Reshaping a nanobody interface on a deazaflavin-dependent oxidoreductase

The surface this nanobody covers combines a stretch of beta strands, bearing glutamates and a tryptophan, with a helical segment that offers a second tryptophan and an arginine. It belongs to a nitroreductase family deazaflavin-dependent oxidoreductase from Intrasporangiaceae. Every structure and binding outcome here is computed, and none is measured.

Target sequence: MDVTDLRPTGSCELTTTGRRSGAGRRIEIWYVVVDGEVVVTGTPGRRDWLANLRADPRARLHLTGPERDVDVVATEVTDPAARRALVREIWRVQPWYSRQGHSLDSWVARAPIVTLRRAESRAA

Starting nanobody: EVQLVESGGGLVQPGGSLTLSCAASGFTVSTNFNAWYRQAPGKKRELVAGIFPRGGTMYMDSVKGRFTISRDNAKNSVYLQMNSLRAEDTAVYYCATFLQVGLNEIDVWGQGTLVTVSS

Computed backbone of the complex, before any changes:
């Protein structure tokens, strides 16, 4: 995914497929760019958008400035060592996340952390 | 100069309602993430609710269904409607925003408004 025009962090929208309804679920969320990849995350706890992505990792990322929609595939970061390294970078890029009263250990254990990559074009 | 000024705090009985207001100046609320926090005596400050630029909202679990964050772009103001108030909602409530200035993020806080829920 080409991230050269993106700020390191910002507001966007993400459309996932509702795991029970099958309907598009559009939410507003921040993104963070870490090592050239787009990451969506949040403070420790459950998230409906993560449950949806676990059921169907296909999503649409809605960006502004300029406005564009990107079909993406989500990958959840599950390895504890990878999660710890990524949380430190997330906190560096968007320091707000580090100031919400949750420890690094709590983030490693329970924070939703997903990378988004551009979906491949439809095969001919 | 960026400023946030809260108002609307007061004494209310359990089960009652209260509306907090946050008047913003020096930035546009509709282009930024705005939030309400609260701090009870002896506790850490905690996020209560937030509103994103396009109007998406988020809430802490204990207030979902009771509190509603909103904004009025014409008045450049953010609101917190608090219903079904409980004693544990007693706290100083702060309006906050987080601005991007160049490559840095600046936290801006109001001075707070006290909400007391007591019989």

Numbering runs sequentially along each chain and follows no antibody scheme. At the start, the binder's CDR2 lies against target E28, I29 and W30. Binder F33, L47 and F98 gather around target W96, binder Y37 hydrogen bonds to target W96 and Q100, and CDR3 reaches target R99. Each step makes replacements in the best binder so far, called the reference, and is judged against it.

Step 1 makes G56K/E105N. In CDR2, G56 has a backbone hydrogen bond to target E28, and in CDR3, E105 forms a salt bridge with target R99. The result is likely a far poorer binder than the reference. No reliable pose emerges, so the cause is uncertain: lysine may crowd the CDR2 turn, and asparagine gives up a charge pairing.

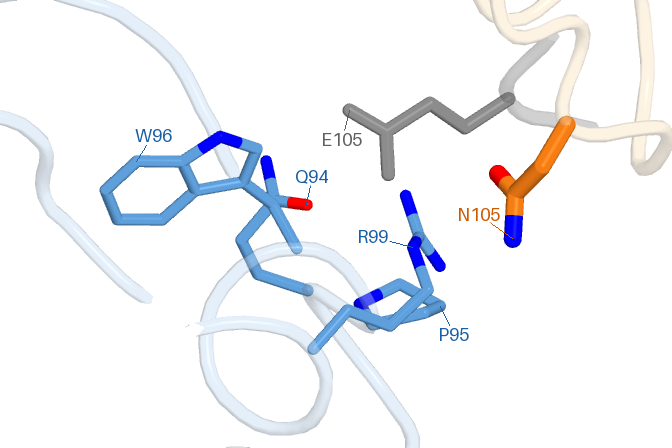
E105N is overlaid on the reference pose near target Q94, P95, W96 and R99, with the old side chain gray, the new one orange and target residues blue. Throughout, dashed lines are the polar contacts of just the one model drawn; the text goes by what most predictions agree on, which may be fewer bonds.

Step 2 tries F33L/F52H/R54N. F33 in CDR1 touches target W30 and W96, F52 covers target E28, I29 and W30, and R54 pairs with target E13 while making a backbone hydrogen bond to E28. This variant is predicted to lose much of its affinity. It cannot be placed with confidence, perhaps because hydrophobic surface and a salt bridge go at once.

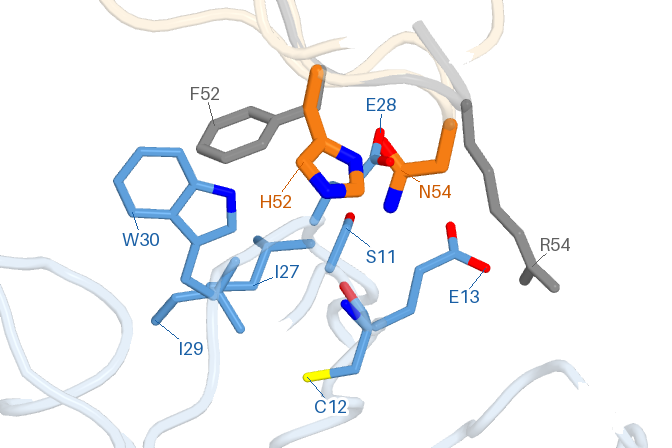
R54N and F52H are overlaid on the reference pose beside target E13, E28, I29 and W30.

Step 3 makes F33I alone, replacing the ring that rests against target W30 and W96. Once it is introduced, the binder is expected to become much weaker. The complex has no dependable pose. A shorter, beta-branched side chain probably cannot span the two tryptophans as phenylalanine does.

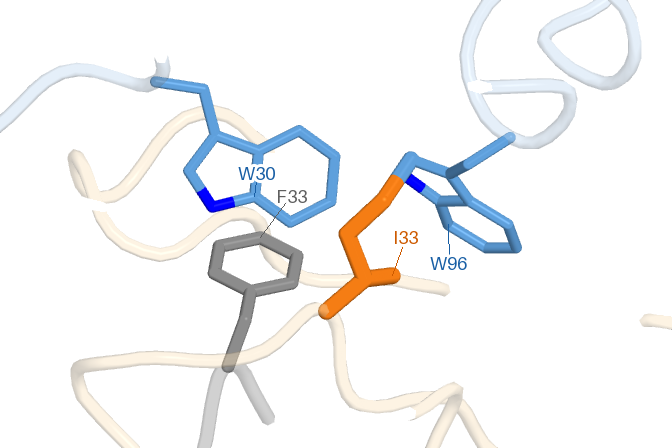
F33I is shown with target W30 and W96.

Step 4 introduces P53E in CDR2, where proline leans on target S11. This is likely a far better binder, and it becomes the reference. E53 keeps the S11 contact and adds a hydrogen bond to target W30 and a backbone hydrogen bond to target E28, while binder E105 now touches target P95. The added bonds seem to outweigh having a negative charge close to E28.

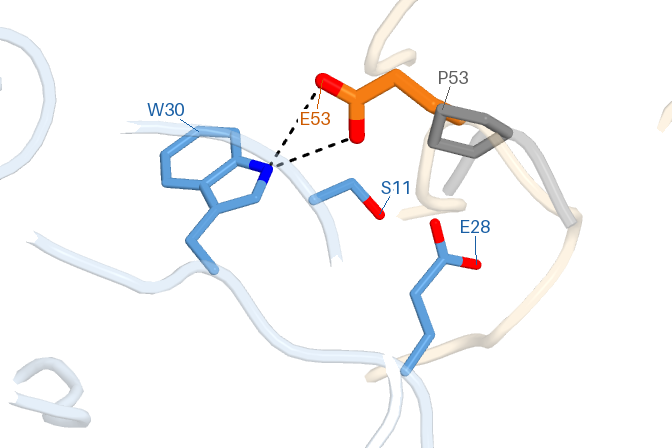
P53E is shown with target S11, E28 and W30.

Step 5 tests F52T/R54W, replacing the ring over target E28, I29 and W30 and the arginine paired with target E13. The variant suffers a large loss of predicted affinity. The nanobody docks differently, with T52 making no lasting contact and W54 lying against target R46. The original pair probably helps hold CDR2 on the strands.

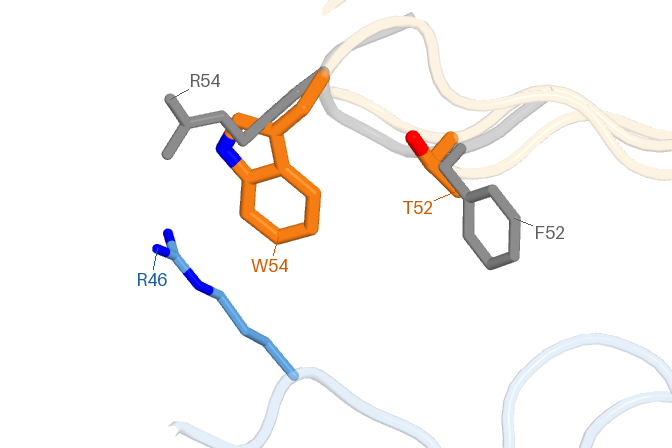
R54W and F52T are shown near target R46, with the earlier binder overlaid on the new pose.

Step 6 combines E53P/F98L/E105Y. E53 bonds to target E28 and W30, F98 in CDR3 touches target W96, and E105 meets target P95 and R99. With these replacements the binder becomes tighter in the prediction, and this is the new reference. The restored P53 keeps only its contact with target S11, but L98 reaches both target W30 and W96. Y105 lies against target T9, Q94 and P95 and makes a backbone hydrogen bond to R99. Broader CDR3 packing plausibly more than repays the lost bonds, though neither CDR3 replacement is tested alone.

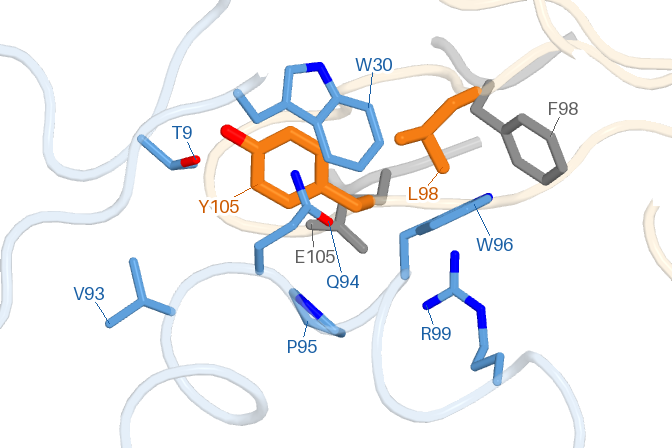
E105Y and F98L are shown with target T9, W30, Q94, P95, W96 and R99.

Step 7 makes F33Y/R54Y/L98T. F33 and L98 both touch target W30 and W96, while R54 lies along target E13, E28 and T64. The outcome is likely a much poorer binder than the reference. In a different pose, Y33 meets target R7 and P8, T98 meets R7, and Y54 moves to target V93, Q94 and P95. Added hydroxyls may suit the tryptophan patch badly, or losing the arginine may release CDR2.

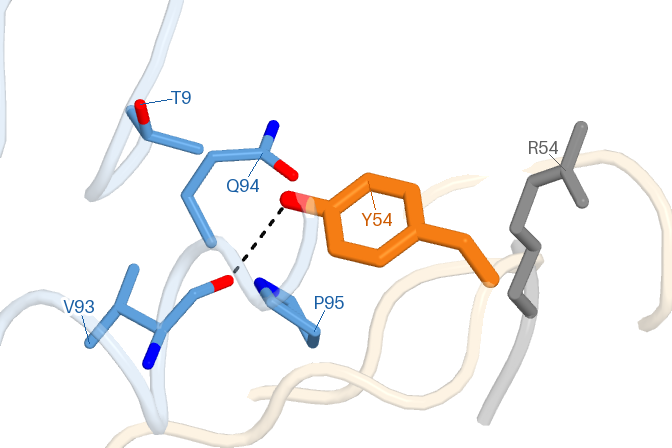
R54Y is shown near target T9, V93, Q94 and P95, with the earlier binder overlaid on the new pose.

Step 8 pairs R54H/Y105D. R54 contacts target E13, E28 and T64, and Y105 contacts target T9, Q94, P95 and R99. The variant's computed affinity falls steeply. No trustworthy pose is found. Histidine lacks arginine's reach and steady charge, and aspartate lacks tyrosine's broad face, so either could be responsible.

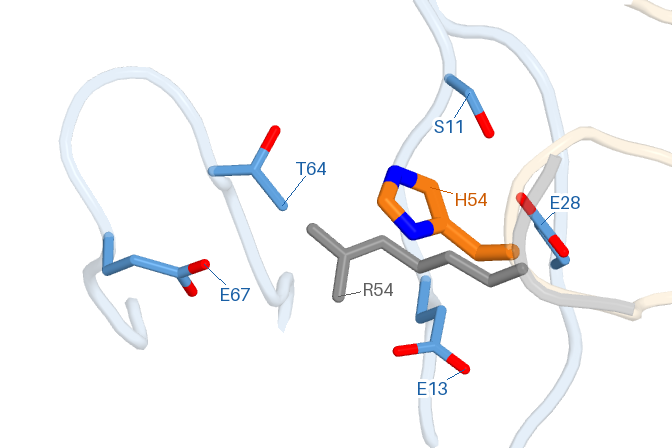
R54H is overlaid on the reference pose near target S11, E13, E28 and T64.

Step 9 tries F52M/G56A/L98I. F52 covers target E28, I29 and W30, G56 bonds to E28, and L98 touches target W30 and W96. Once these are introduced, the binder is predicted to become far weaker. All three new residues keep their partners, A56 also presses on E28, and binder Y105 loses its backbone hydrogen bond to target R99. These small changes do not readily explain so large a drop.

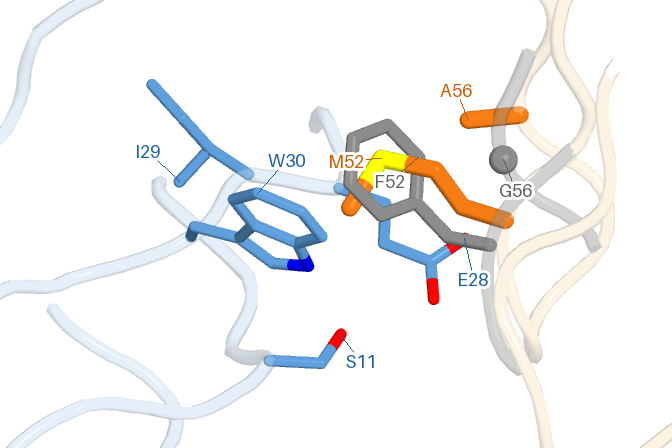
F52M and G56A are shown with target S11, E28, I29 and W30.

Step 10 makes D107Y in CDR3, where aspartate forms a salt bridge with target R99. This gives what is likely a far poorer binder. Its position on the target is unresolved. Because the replacement stands alone, it suggests that the charge pairing matters in this reference, or that a bulky ring does not fit here.

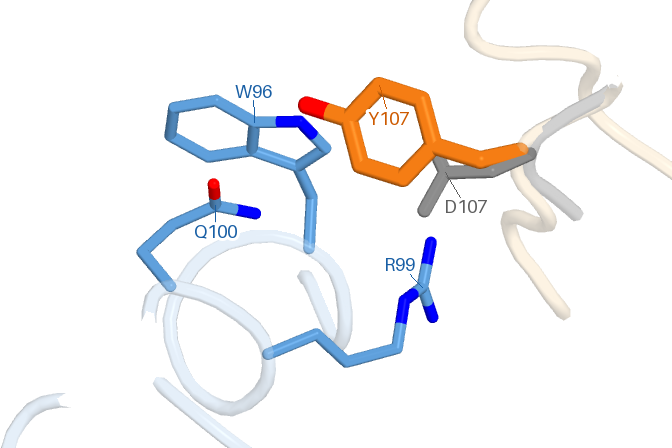
D107Y is overlaid on the reference pose near target W96, R99 and Q100.

Step 11 tests G56H/Y105T, changing the glycine bonded to target E28 and the tyrosine lying on target T9, Q94 and P95. The variant is expected to lose a great deal of affinity. Again no convincing pose appears. Histidine may strain a turn suited to glycine, although threonine could contribute too.

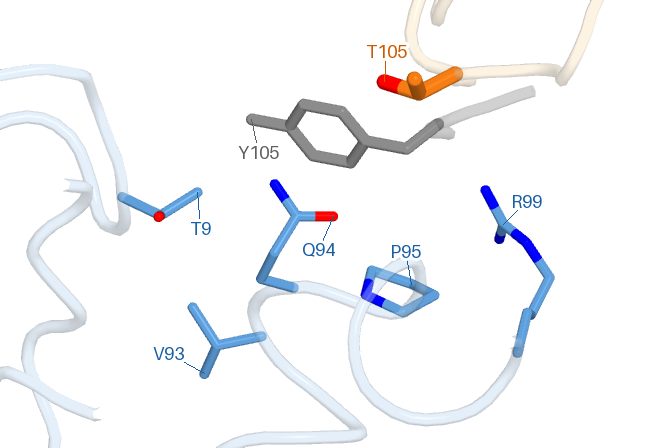
Y105T is overlaid on the reference pose near target T9, Q94, P95 and R99.

Step 12 combines M58D/N104T/Y105M. Neither M58 in CDR2 nor N104 in CDR3 has a consistent partner, whereas Y105 meets target T9, Q94, P95 and R99. With these in place, the modelled binder becomes weaker. D58 gains a salt bridge to target R47, but T104 stays unengaged, M105 only grazes target Q94, and binder P53 leaves target S11. The losses around position 105 may outweigh the new charge pair.

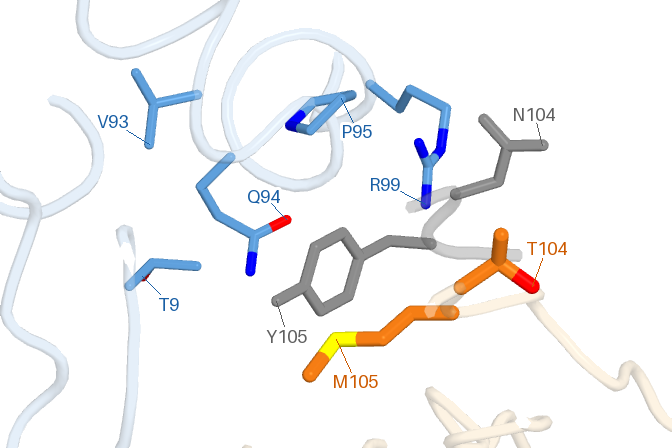
Y105M and N104T are shown with target T9, Q94, P95 and R99.

Step 13 introduces L98N at the leucine touching target W30 and W96. It is likely on par with the reference, which keeps L98. N98 still rests on both tryptophans and adds a hydrogen bond to target Q94, while binder Y105 gains one to target R7. Asparagine is close to leucine in shape, and the new bonds may offset the cost of burying a polar group.

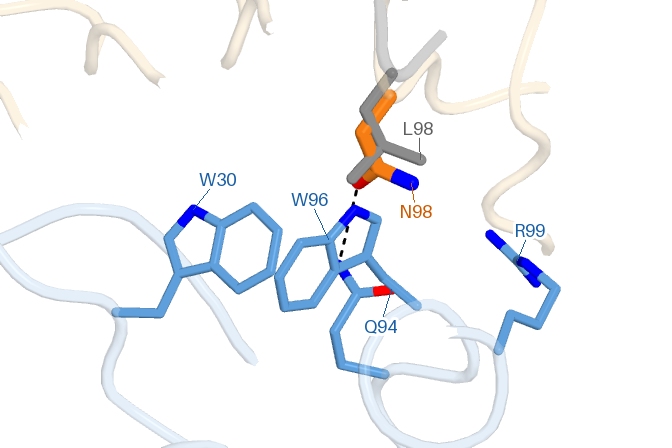
L98N is shown with target W30, Q94, W96 and R99.

Step 14 makes M58D/Y105S. M58 has no regular contact, and Y105 lies on target T9, Q94 and P95 with a backbone hydrogen bond to R99. This variant gains predicted affinity and becomes the reference. The pose shifts: D58 forms a salt bridge with target R47, and framework D61 settles against target G45 and R46, hydrogen bonding to the R46 backbone. S105 keeps the bond to R99, while binder Y37 loses its bond to target W96 and binder P53 leaves target S11. D58 also appears in step 12, so its salt bridge alone does not ensure a gain. The small serine may let the binder lean toward the target's R47 loop.

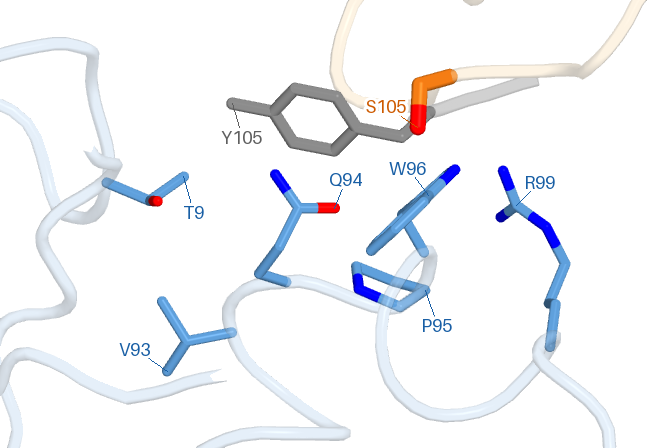
Y105S is shown with target T9, Q94, P95, W96 and R99.

Step 15 tries F52I/D107E. F52 covers target E28, I29 and W30, and D107 pairs with target R99. Once both are introduced, the binder is expected to become far weaker. It has no reliable placement. Hydrophobicity and charge are preserved, so shape or length probably matters at one or both positions.

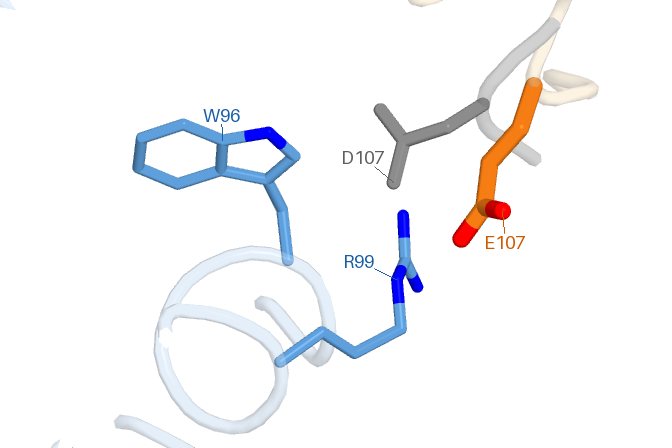
D107E is overlaid on the reference pose near target W96 and R99.

Step 16 combines F33Y/G56L/D58F. F33 touches target W30 and W96, G56 bonds to target E28, and D58 pairs with target R47. This is likely a much poorer binder than the reference. No clear pose is available to separate the effects of a hydroxyl by the tryptophans, bulk in the turn and a missing salt bridge.

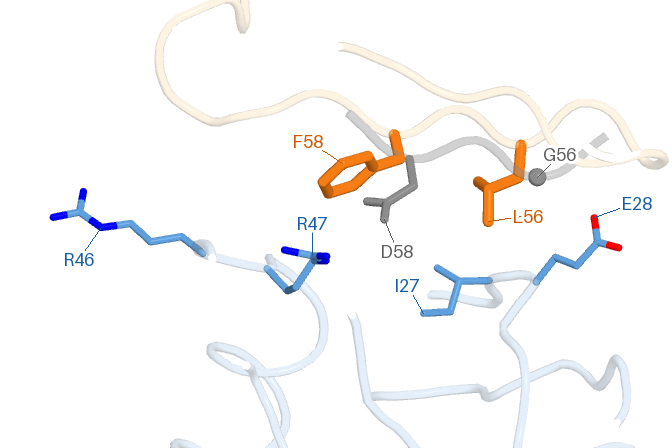
G56L and D58F are overlaid on the reference pose near target I27, E28, R46 and R47.

Step 17 makes S105P, where serine has a backbone hydrogen bond to target R99. The variant roughly keeps its predicted affinity, and the reference retains S105. P105 preserves that bond and touches target P95 and W96. Binder V101, G102 and L103 pick up target G10, Q94 and P8 respectively, but binder D107 loses its salt bridge with R99. The gains and the loss appear to cancel.

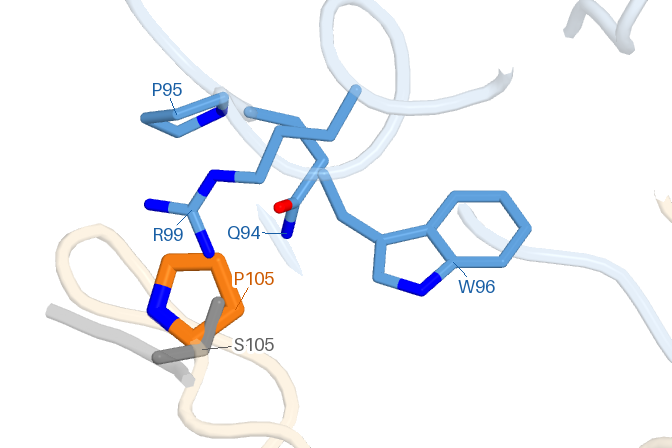
S105P is shown with target Q94, P95, W96 and R99.

The best design overall is the one from step 14. It differs from the start by M58D/F98L/E105S, has a confidently modelled interface, and is predicted to bind far better.

Final nanobody: EVQLVESGGGLVQPGGSLTLSCAASGFTVSTNFNAWYRQAPGKKRELVAGIFPRGGTDYMDSVKGRFTISRDNAKNSVYLQMNSLRAEDTAVYYCATLLQVGLNSIDVWGQGTLVTVSS

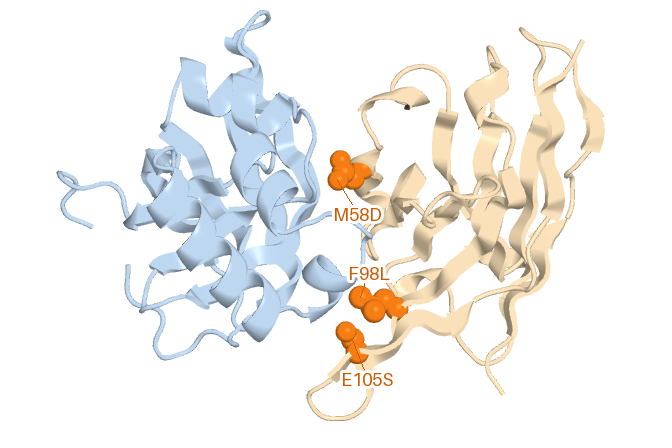
The whole final complex is shown with the target pale blue, the binder pale orange and the side chains of M58D/F98L/E105S as orange spheres.

The predictions favor a binder that covers target W30 and W96 and secures the surrounding charges. Phenylalanine suits binder position 33, where isoleucine alone is very costly. Position 98 accepts a medium-sized side chain, either leucine or asparagine. Framework L47 and Y37 complete this region against target W96 and Q100.

Along the target strands, the predictions favor binder F52, R54 and the G55 and G56 turn bonded to target E28. Every variant altering 52, 54 or 56 fares far worse, though always with other replacements present. Position 53 can be proline, and glutamate is strongly favored there in the starting background.

At the edges, the favored design sets binder D58 against target R47 and binder D107 against target R99. Alongside D58, position 105 does best with a compact serine or proline that keeps the backbone bond to R99. The predictions argue against tyrosine at 107, added bulk at 56, and assuming that a chemically similar side chain can stand in for the rings at 33 and 52.